# Nanobody swaps against a Streptacidiphilus PRC-barrel protein

Target, a PRC-barrel domain-containing protein from Streptacidiphilus (possibly a single domain of it): MSHRLWSYPSDSAVVAGEDVTGYRVEAADGPVGHVEAVLDRDERRCLIVDTGTWILGRRVVVPAGTVARVDCAAKAVHVALTRDQIKGAPAFERDDDFWTTLGRYYGAFPGFGPML

Starting nanobody: QVQLVESGGGLVRTGGSLRLSCAASGSTFRAYIFKWYRQAPGLQREWIATIFPSGKPVYASSVEGRFTGSRENEETVYLYLNNLEPEDTAVYYCEVRPSGSTDSYWGQGTQVTVSS

The predicted pose of the binder on its target:
Amino acid sequence: MSHRLWSYPSDSAVVAGEDVTGYRVEAADGPVGHVEAVLDRDERRCLIVDTGTWILGRRVVVPAGTVARVDCAAKAVHVALTRDQIKGAPAFERDDDFWTTLGRYYGAFPGFGPML
Amino acid sequence: QVQLVESGGGLVRTGGSLRLSCAASGSTFRAYIFKWYRQAPGLQREWIATIFPSGKPVYASSVEGRFTGSRENEETVYLYLNNLEPEDTAVYYCEVRPSGSTDSYWGQGTQVTVSS
């Protein structure tokens, strides 16, 4: 079980109590959208991201462990993902096992999988 | 004001390796995120890697497994180019975005030429 996937980096402003709702979300290769909500569901911490016109009408769920940097001065959240990785994630509200499916998807990428 | 200098480019045979470096300077420089791009003749600039403040790299699929990014310190990053192919021939650019700013700073680029 990968607890790192669902936990913000210990030095992040989110852990220090900053509210990142409304912040821009930036992938490694470009913009994704804005934080619509910060969610903590059964110790699965994540961001709900409004993709605006990029993936028209779609919200995406970004696990806390993928957050690489929170820049409070610039109002930006940087994630260690590419835009293609985010676009390929399970659609929000697809099924009852959404959270397990999402964890399996992101856990397959280097650095987020089962820890040794 | 931030100045970026890329170096380490050159001519190499197919299958060869090079190490590129990006060094930032400036009394107020606080780069959190370094990005590498490349531009081949007649093509658009392509993002190839991002190195986060922690040193965590994220790569474009076109170079993953062959290129390795690392951070030496707050002001210097490297990009190791391995198993080079003629398609990797390009000018390689470094970009940095200081904390709290939407402004980006770019170097002049370093030429990589891969011969068959």

The site combined target strand residues, including A68, R69, D71, H78 and V79, with loop residues such as A28, D29, A80, T82 and F112. At the start, the nanobody's CDR2 and framework W47 lay against the patch around A28 and A80, CDR1 reached H78 and A28, and CDR3 reached D71. Numbering is sequential along each chain and follows no antibody scheme.

Every structure and binding outcome here was computed, not measured. Each mutant was made from the best design so far and compared with it.

## K35V

The K35V mutant was predicted to bind less strongly. K35, in the binder's CDR1, had hydrogen-bonded to the backbone of target A28. Valine is short and has no side-chain donor, which may explain why the mutant could not be placed reliably. The starting design was kept.

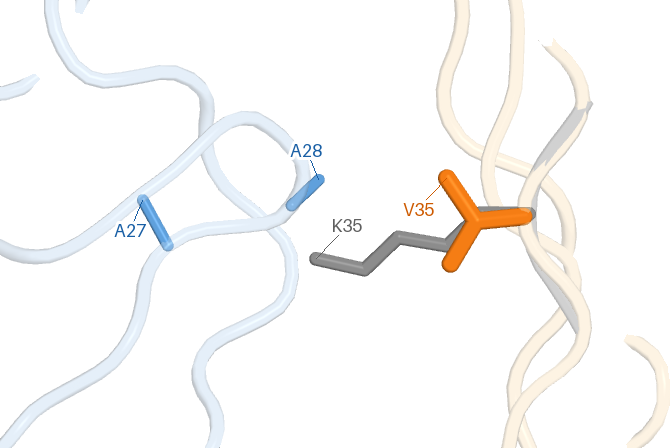
K35V near target A27 and A28, overlaid on the earlier design's pose, with the old side chain gray, the new one orange and target residues blue. Throughout, dashed lines are the polar contacts of just the one model drawn; the description keeps to bonds found in a majority of the models.

## R97D

The swap R97D, in CDR3, brought a large improvement in predicted binding. The binder's arginine had sat close to target R24, another positive charge. Aspartate made no consistent target contact, so the gain probably came from relieving repulsion. It came even though K35 lost its hydrogen bond to target A28 and binder R30 now lay near the like-charged target R69. This became the best design so far.

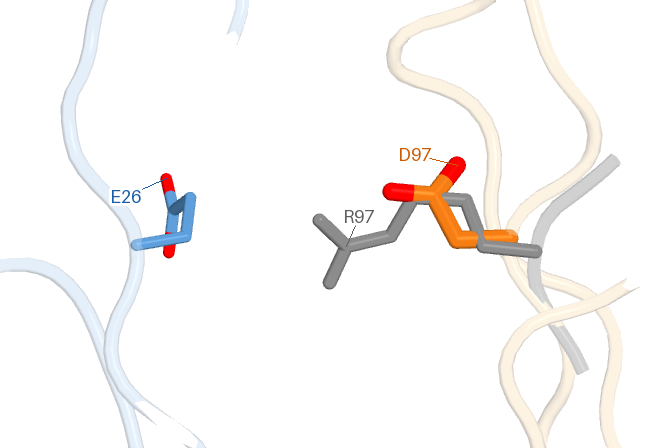
R97D, shown with target E26.

## S99K

With S99K, predicted affinity fell sharply. S99 in CDR3 had hydrogen-bonded to target D71, and the mutant had no dependable pose. Lysine might seem a natural partner for that aspartate, but it may have been too long for the space, or too close to target R69. Serine stayed.

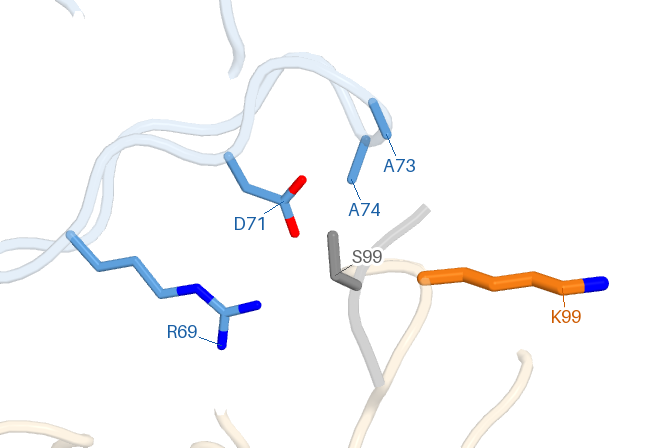
S99K overlaid on the earlier pose, with target R69, D71, A73 and A74.

## I33R/T50H/K56D

I33R/T50H/K56D badly hurt predicted binding. In CDR1, I33 had packed against target R69 and H78. In CDR2, T50 had rested on target A28 and hydrogen-bonded to its backbone, while K56 lay against A80 and F112. The swaps put a positive charge near R69, a ring near A28 and a short acid beside nonpolar residues. Any of these could have caused the loss of a reliable pose, and all were dropped.

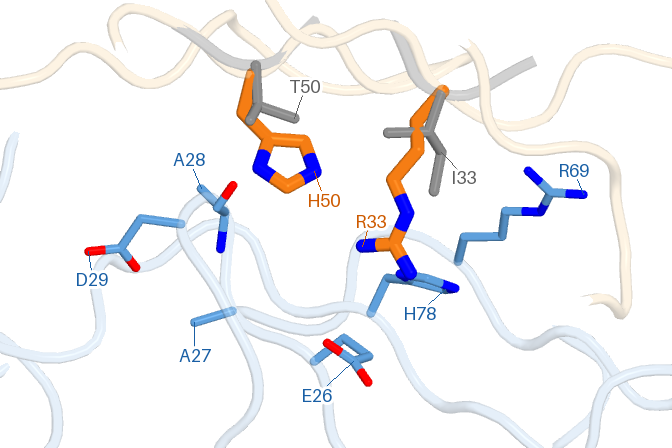
I33R and T50H overlaid on the earlier pose, with target residues including A28, R69 and H78.

## I33T

I33T came out far lower in predicted affinity and was set aside. Threonine keeps isoleucine's branched shape but is smaller and more polar. The binding mode became uncertain, suggesting that target R69 and H78 needed the larger hydrocarbon surface to pack against.

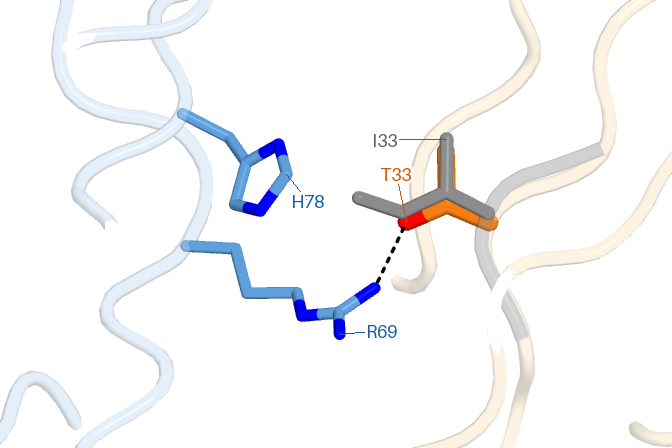
I33T beside target R69 and H78.

## P53V

The P53V mutant was predicted to bind less tightly. The proline ring in CDR2 had packed against target R69, whereas valine only grazed it. Proline also restricts the backbone and may have helped shape the loop, so both packing and rigidity could have suffered. P53 was retained.

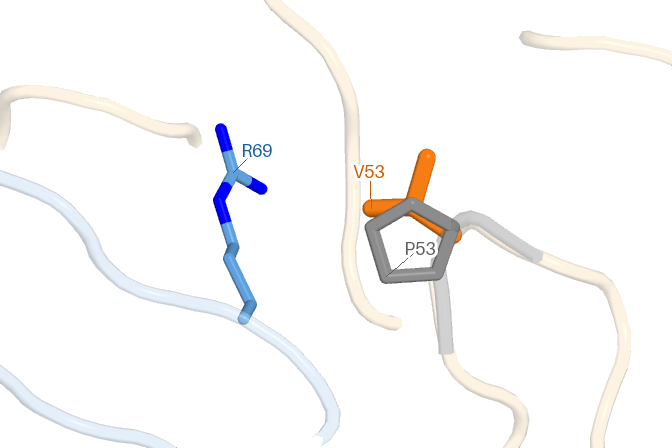
P53V beside target R69.

## S101I

Changing CDR3 by S101I led to a steep decline in predicted binding. Serine had only brushed target A74, so the contacts do not explain why the mutant lacked a trustworthy pose. A bulky, branched side chain may have disturbed the loop itself. The swap was discarded.

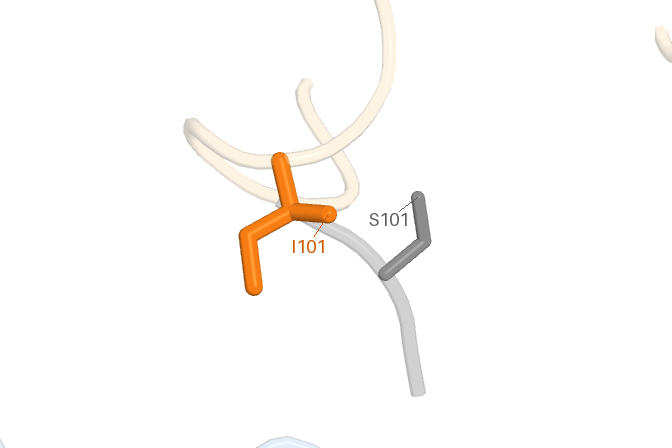
S101I overlaid on the earlier pose, with no target residue close enough to be drawn.

## R30K/I33K/Y59F

With R30K/I33K/Y59F, modelled affinity dropped a long way, and none of the swaps was kept. Binder R30 in CDR1 had formed a salt bridge with target D71 while lying near R69, and Y59 in CDR2 had just reached T82. Both replacements were conservative. I33K, which put a charge where isoleucine had packed on R69 and H78, was the likeliest suspect, though it was not tested alone and no reliable pose emerged.

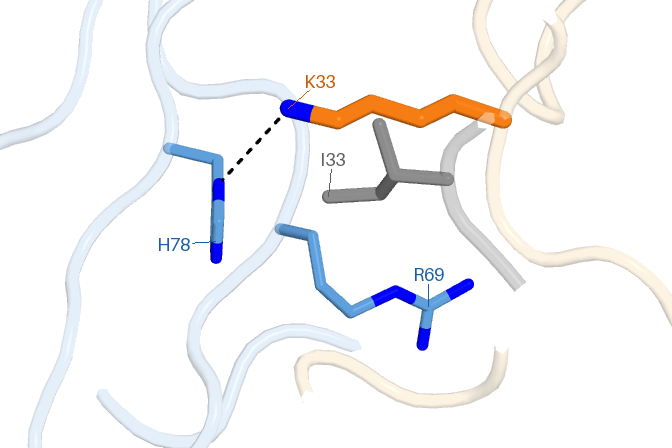
I33K beside target R69 and H78.

## I33A

I33A greatly weakened predicted binding and left the pose uncertain. Alanine removed most of the side chain that had met target R69 and H78, without adding polarity. Together with I33T, this pointed to a need for nonpolar bulk here. Isoleucine stayed.

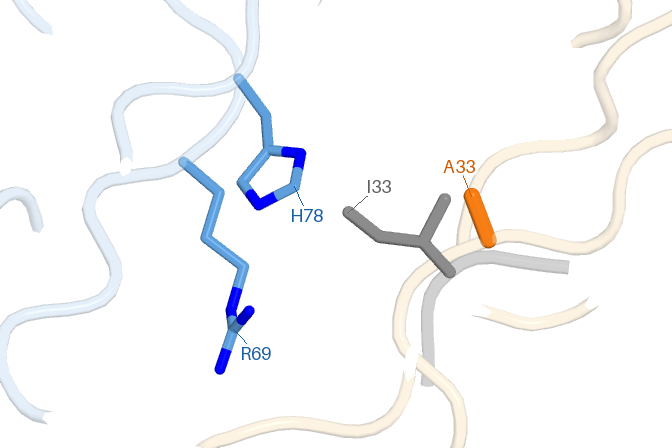
I33A beside target R69 and H78.

## Y32Q

Y32Q, in CDR1, raised predicted affinity and became the best design so far. Tyrosine and glutamine both made only slight contact with target R69, so the benefit was probably indirect. Binder K56 gained a hydrogen bond to the backbone of target P110, and binder R30 no longer sat close to R69. The slimmer, flexible side chain may have let the nanobody settle differently.

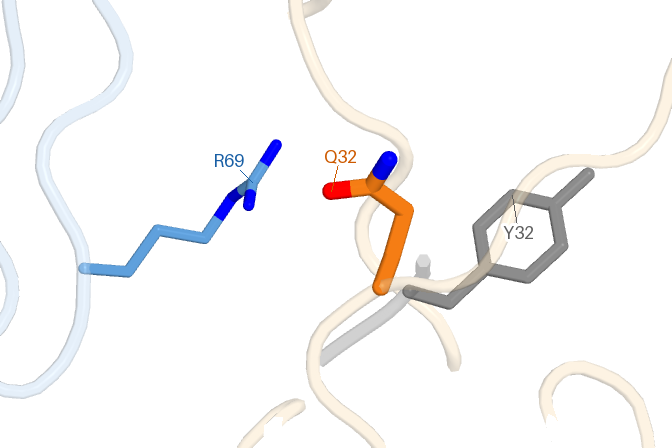
Y32Q beside target R69.

## Q32F

The Q32F mutant was expected to bind more weakly. Phenylalanine lost glutamine's light touch on target R69, and the bond from binder K56 to target P110 disappeared. Both aromatic residues had now fared worse than glutamine, suggesting that a ring suited this position less well. Q32 was kept.

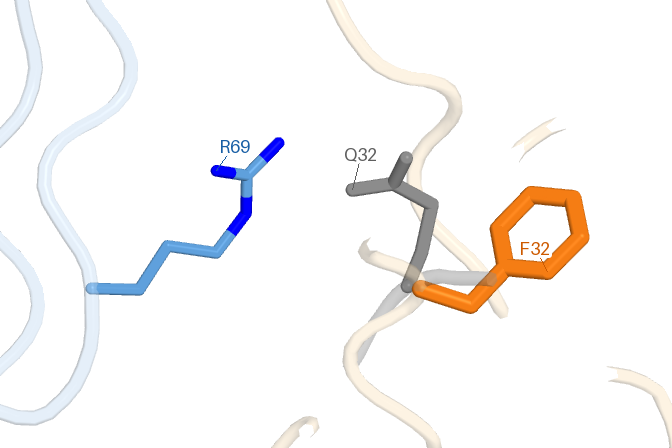
Q32F beside target R69.

## Q32Y/P53F/V58S

The combination Q32Y/P53F/V58S produced a large decline in predicted binding and was not carried forward. It restored the less favored tyrosine, replaced the proline lying on target R69 with a much larger ring, and put a small polar residue where V58 in CDR2 had covered target A28 and A80. No convincing pose was found, and the damage could not be assigned to one swap.

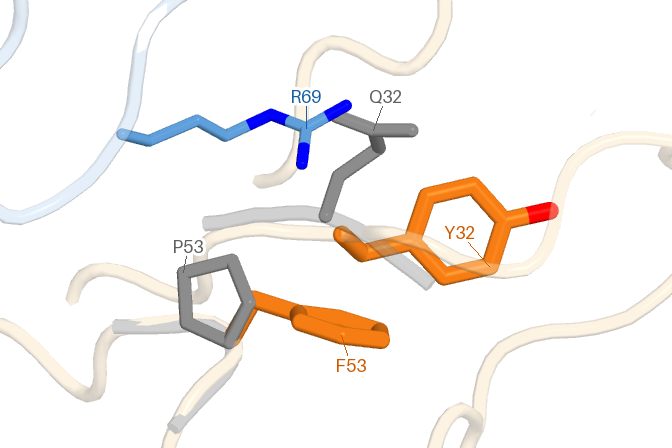
P53F and Q32Y overlaid on the earlier pose, with target R69.

## D97R

With the reversal D97R, predicted affinity decreased. Aspartate had lightly touched target H78, and arginine instead grazed R69. Neither contact was substantial, but a positive side chain was again near a target arginine, consistent with a preference for negative over positive charge here. D97 remained.

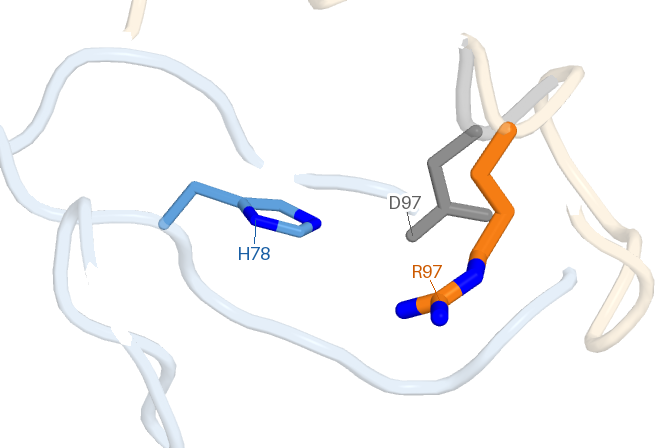
D97R beside target H78.

## F52W/P53R/V58Q

F52W/P53R/V58Q, all in CDR2, hurt predicted binding severely and gave no reliable pose. F52 had packed against target A28, A68, V79 and A80, with V58 also covering A28 and A80. Tryptophan may have crowded this patch, glutamine made its cover more polar, and arginine at 53 risked repelling target R69. Their separate effects were unknown, and none was kept.

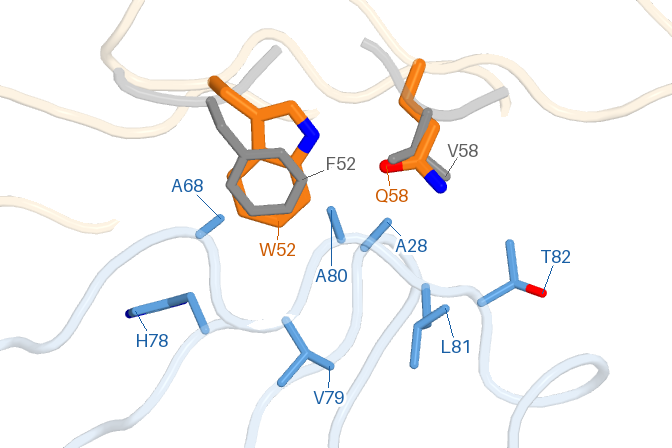
F52W and V58Q with target residues including A28, A68, V79 and A80.

## A31G/F52Y/S99P

A31G/F52Y/S99P moved predicted affinity up and became the best design so far. In CDR1, A31 had made no consistent contact, whereas G31 hydrogen-bonded through its backbone to target R69, perhaps helped by glycine's flexibility. Y52 kept the ring against target A28, A68 and A80 and added hydrogen bonds to the backbone of A28 and V79, as its hydroxyl would allow.

P99 only skimmed target R69 and D71, as serine had in the preceding design, and binder K35 regained its bond to target A28. The new hydrogen bonds offered a plausible explanation, but no single swap could be credited.

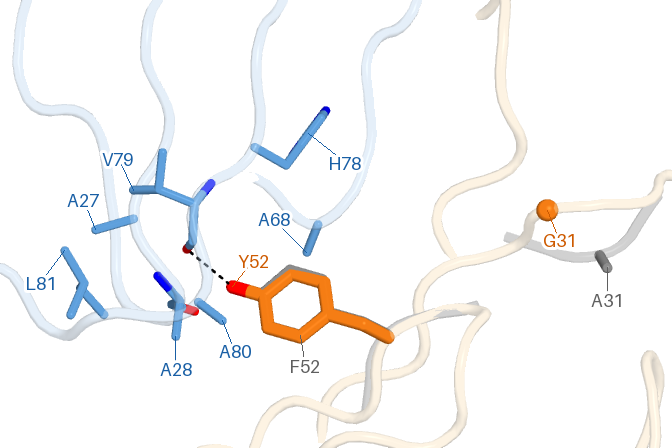
F52Y and A31G with target residues including A28, A68, V79 and A80.

## I33M/K35A/T50V

The I33M/K35A/T50V mutant was predicted to bind far less strongly and could not be placed with confidence. Alanine and valine removed the side-chain groups with which K35 and T50 could hydrogen-bond to the backbone of target A28. Methionine changed the shape presented to R69 and H78. Any of these could have contributed, and all were dropped.

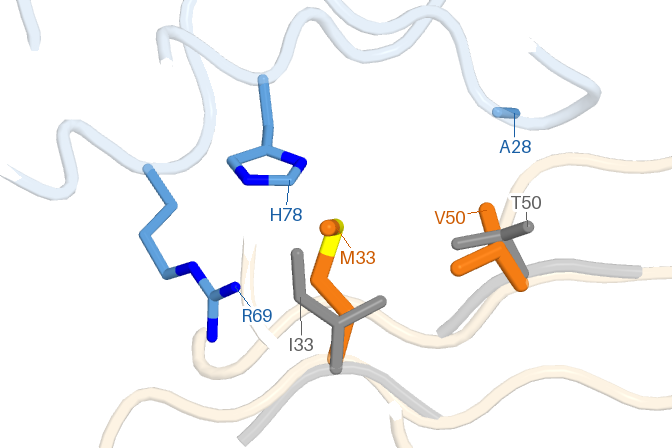
I33M and T50V overlaid on the earlier pose, with target A28, R69 and H78.

## Final design

The best design overall carried A31G/Y32Q/F52Y/R97D/S99P. It had a confidently modelled interface and was predicted to bind far better than the start.

Final nanobody: QVQLVESGGGLVRTGGSLRLSCAASGSTFRGQIFKWYRQAPGLQREWIATIYPSGKPVYASSVEGRFTGSRENEETVYLYLNNLEPEDTAVYYCEVDPPGSTDSYWGQGTQVTVSS

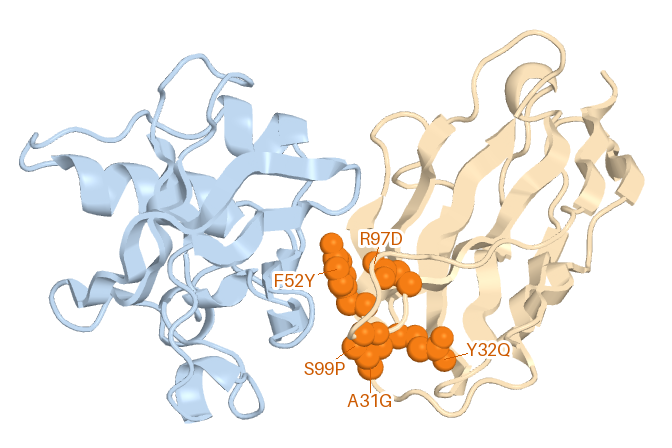
The final complex, with the target pale blue, the binder pale orange and side chains that differ from the start as orange spheres.

## What this target wants from a binder

The predictions favored hydrogen bonding to the backbone around target A28, supplied by binder K35, W47, T50 and Y52, with close packing over the neighboring small nonpolar residues. W47, which was never varied, also covered target D29 and T82. Y52 and V58 lay against A80, while K56 met F112 and bonded to the backbone of P110. Mutants that removed polar groups at 35 or 50 fared worse, although only K35V was tested alone.

Around target R69 and H78, the models favored isoleucine at binder position 33 and proline at 53, with glutamine preferred to an aromatic ring at 32. Aspartate at 97 gave the largest gain and, in the final model, formed a salt bridge and a backbone hydrogen bond with R69. The backbones of binder G31 and G100 bonded to target R69 and D71, respectively.

The predictions argued against shrinking I33, placing arginine at 97, or putting lysine at 99 or isoleucine at 101. Overall, they favored compact CDR3 side chains, negative charge toward the target's arginines, and snug packing backed by hydrogen bonds around A28.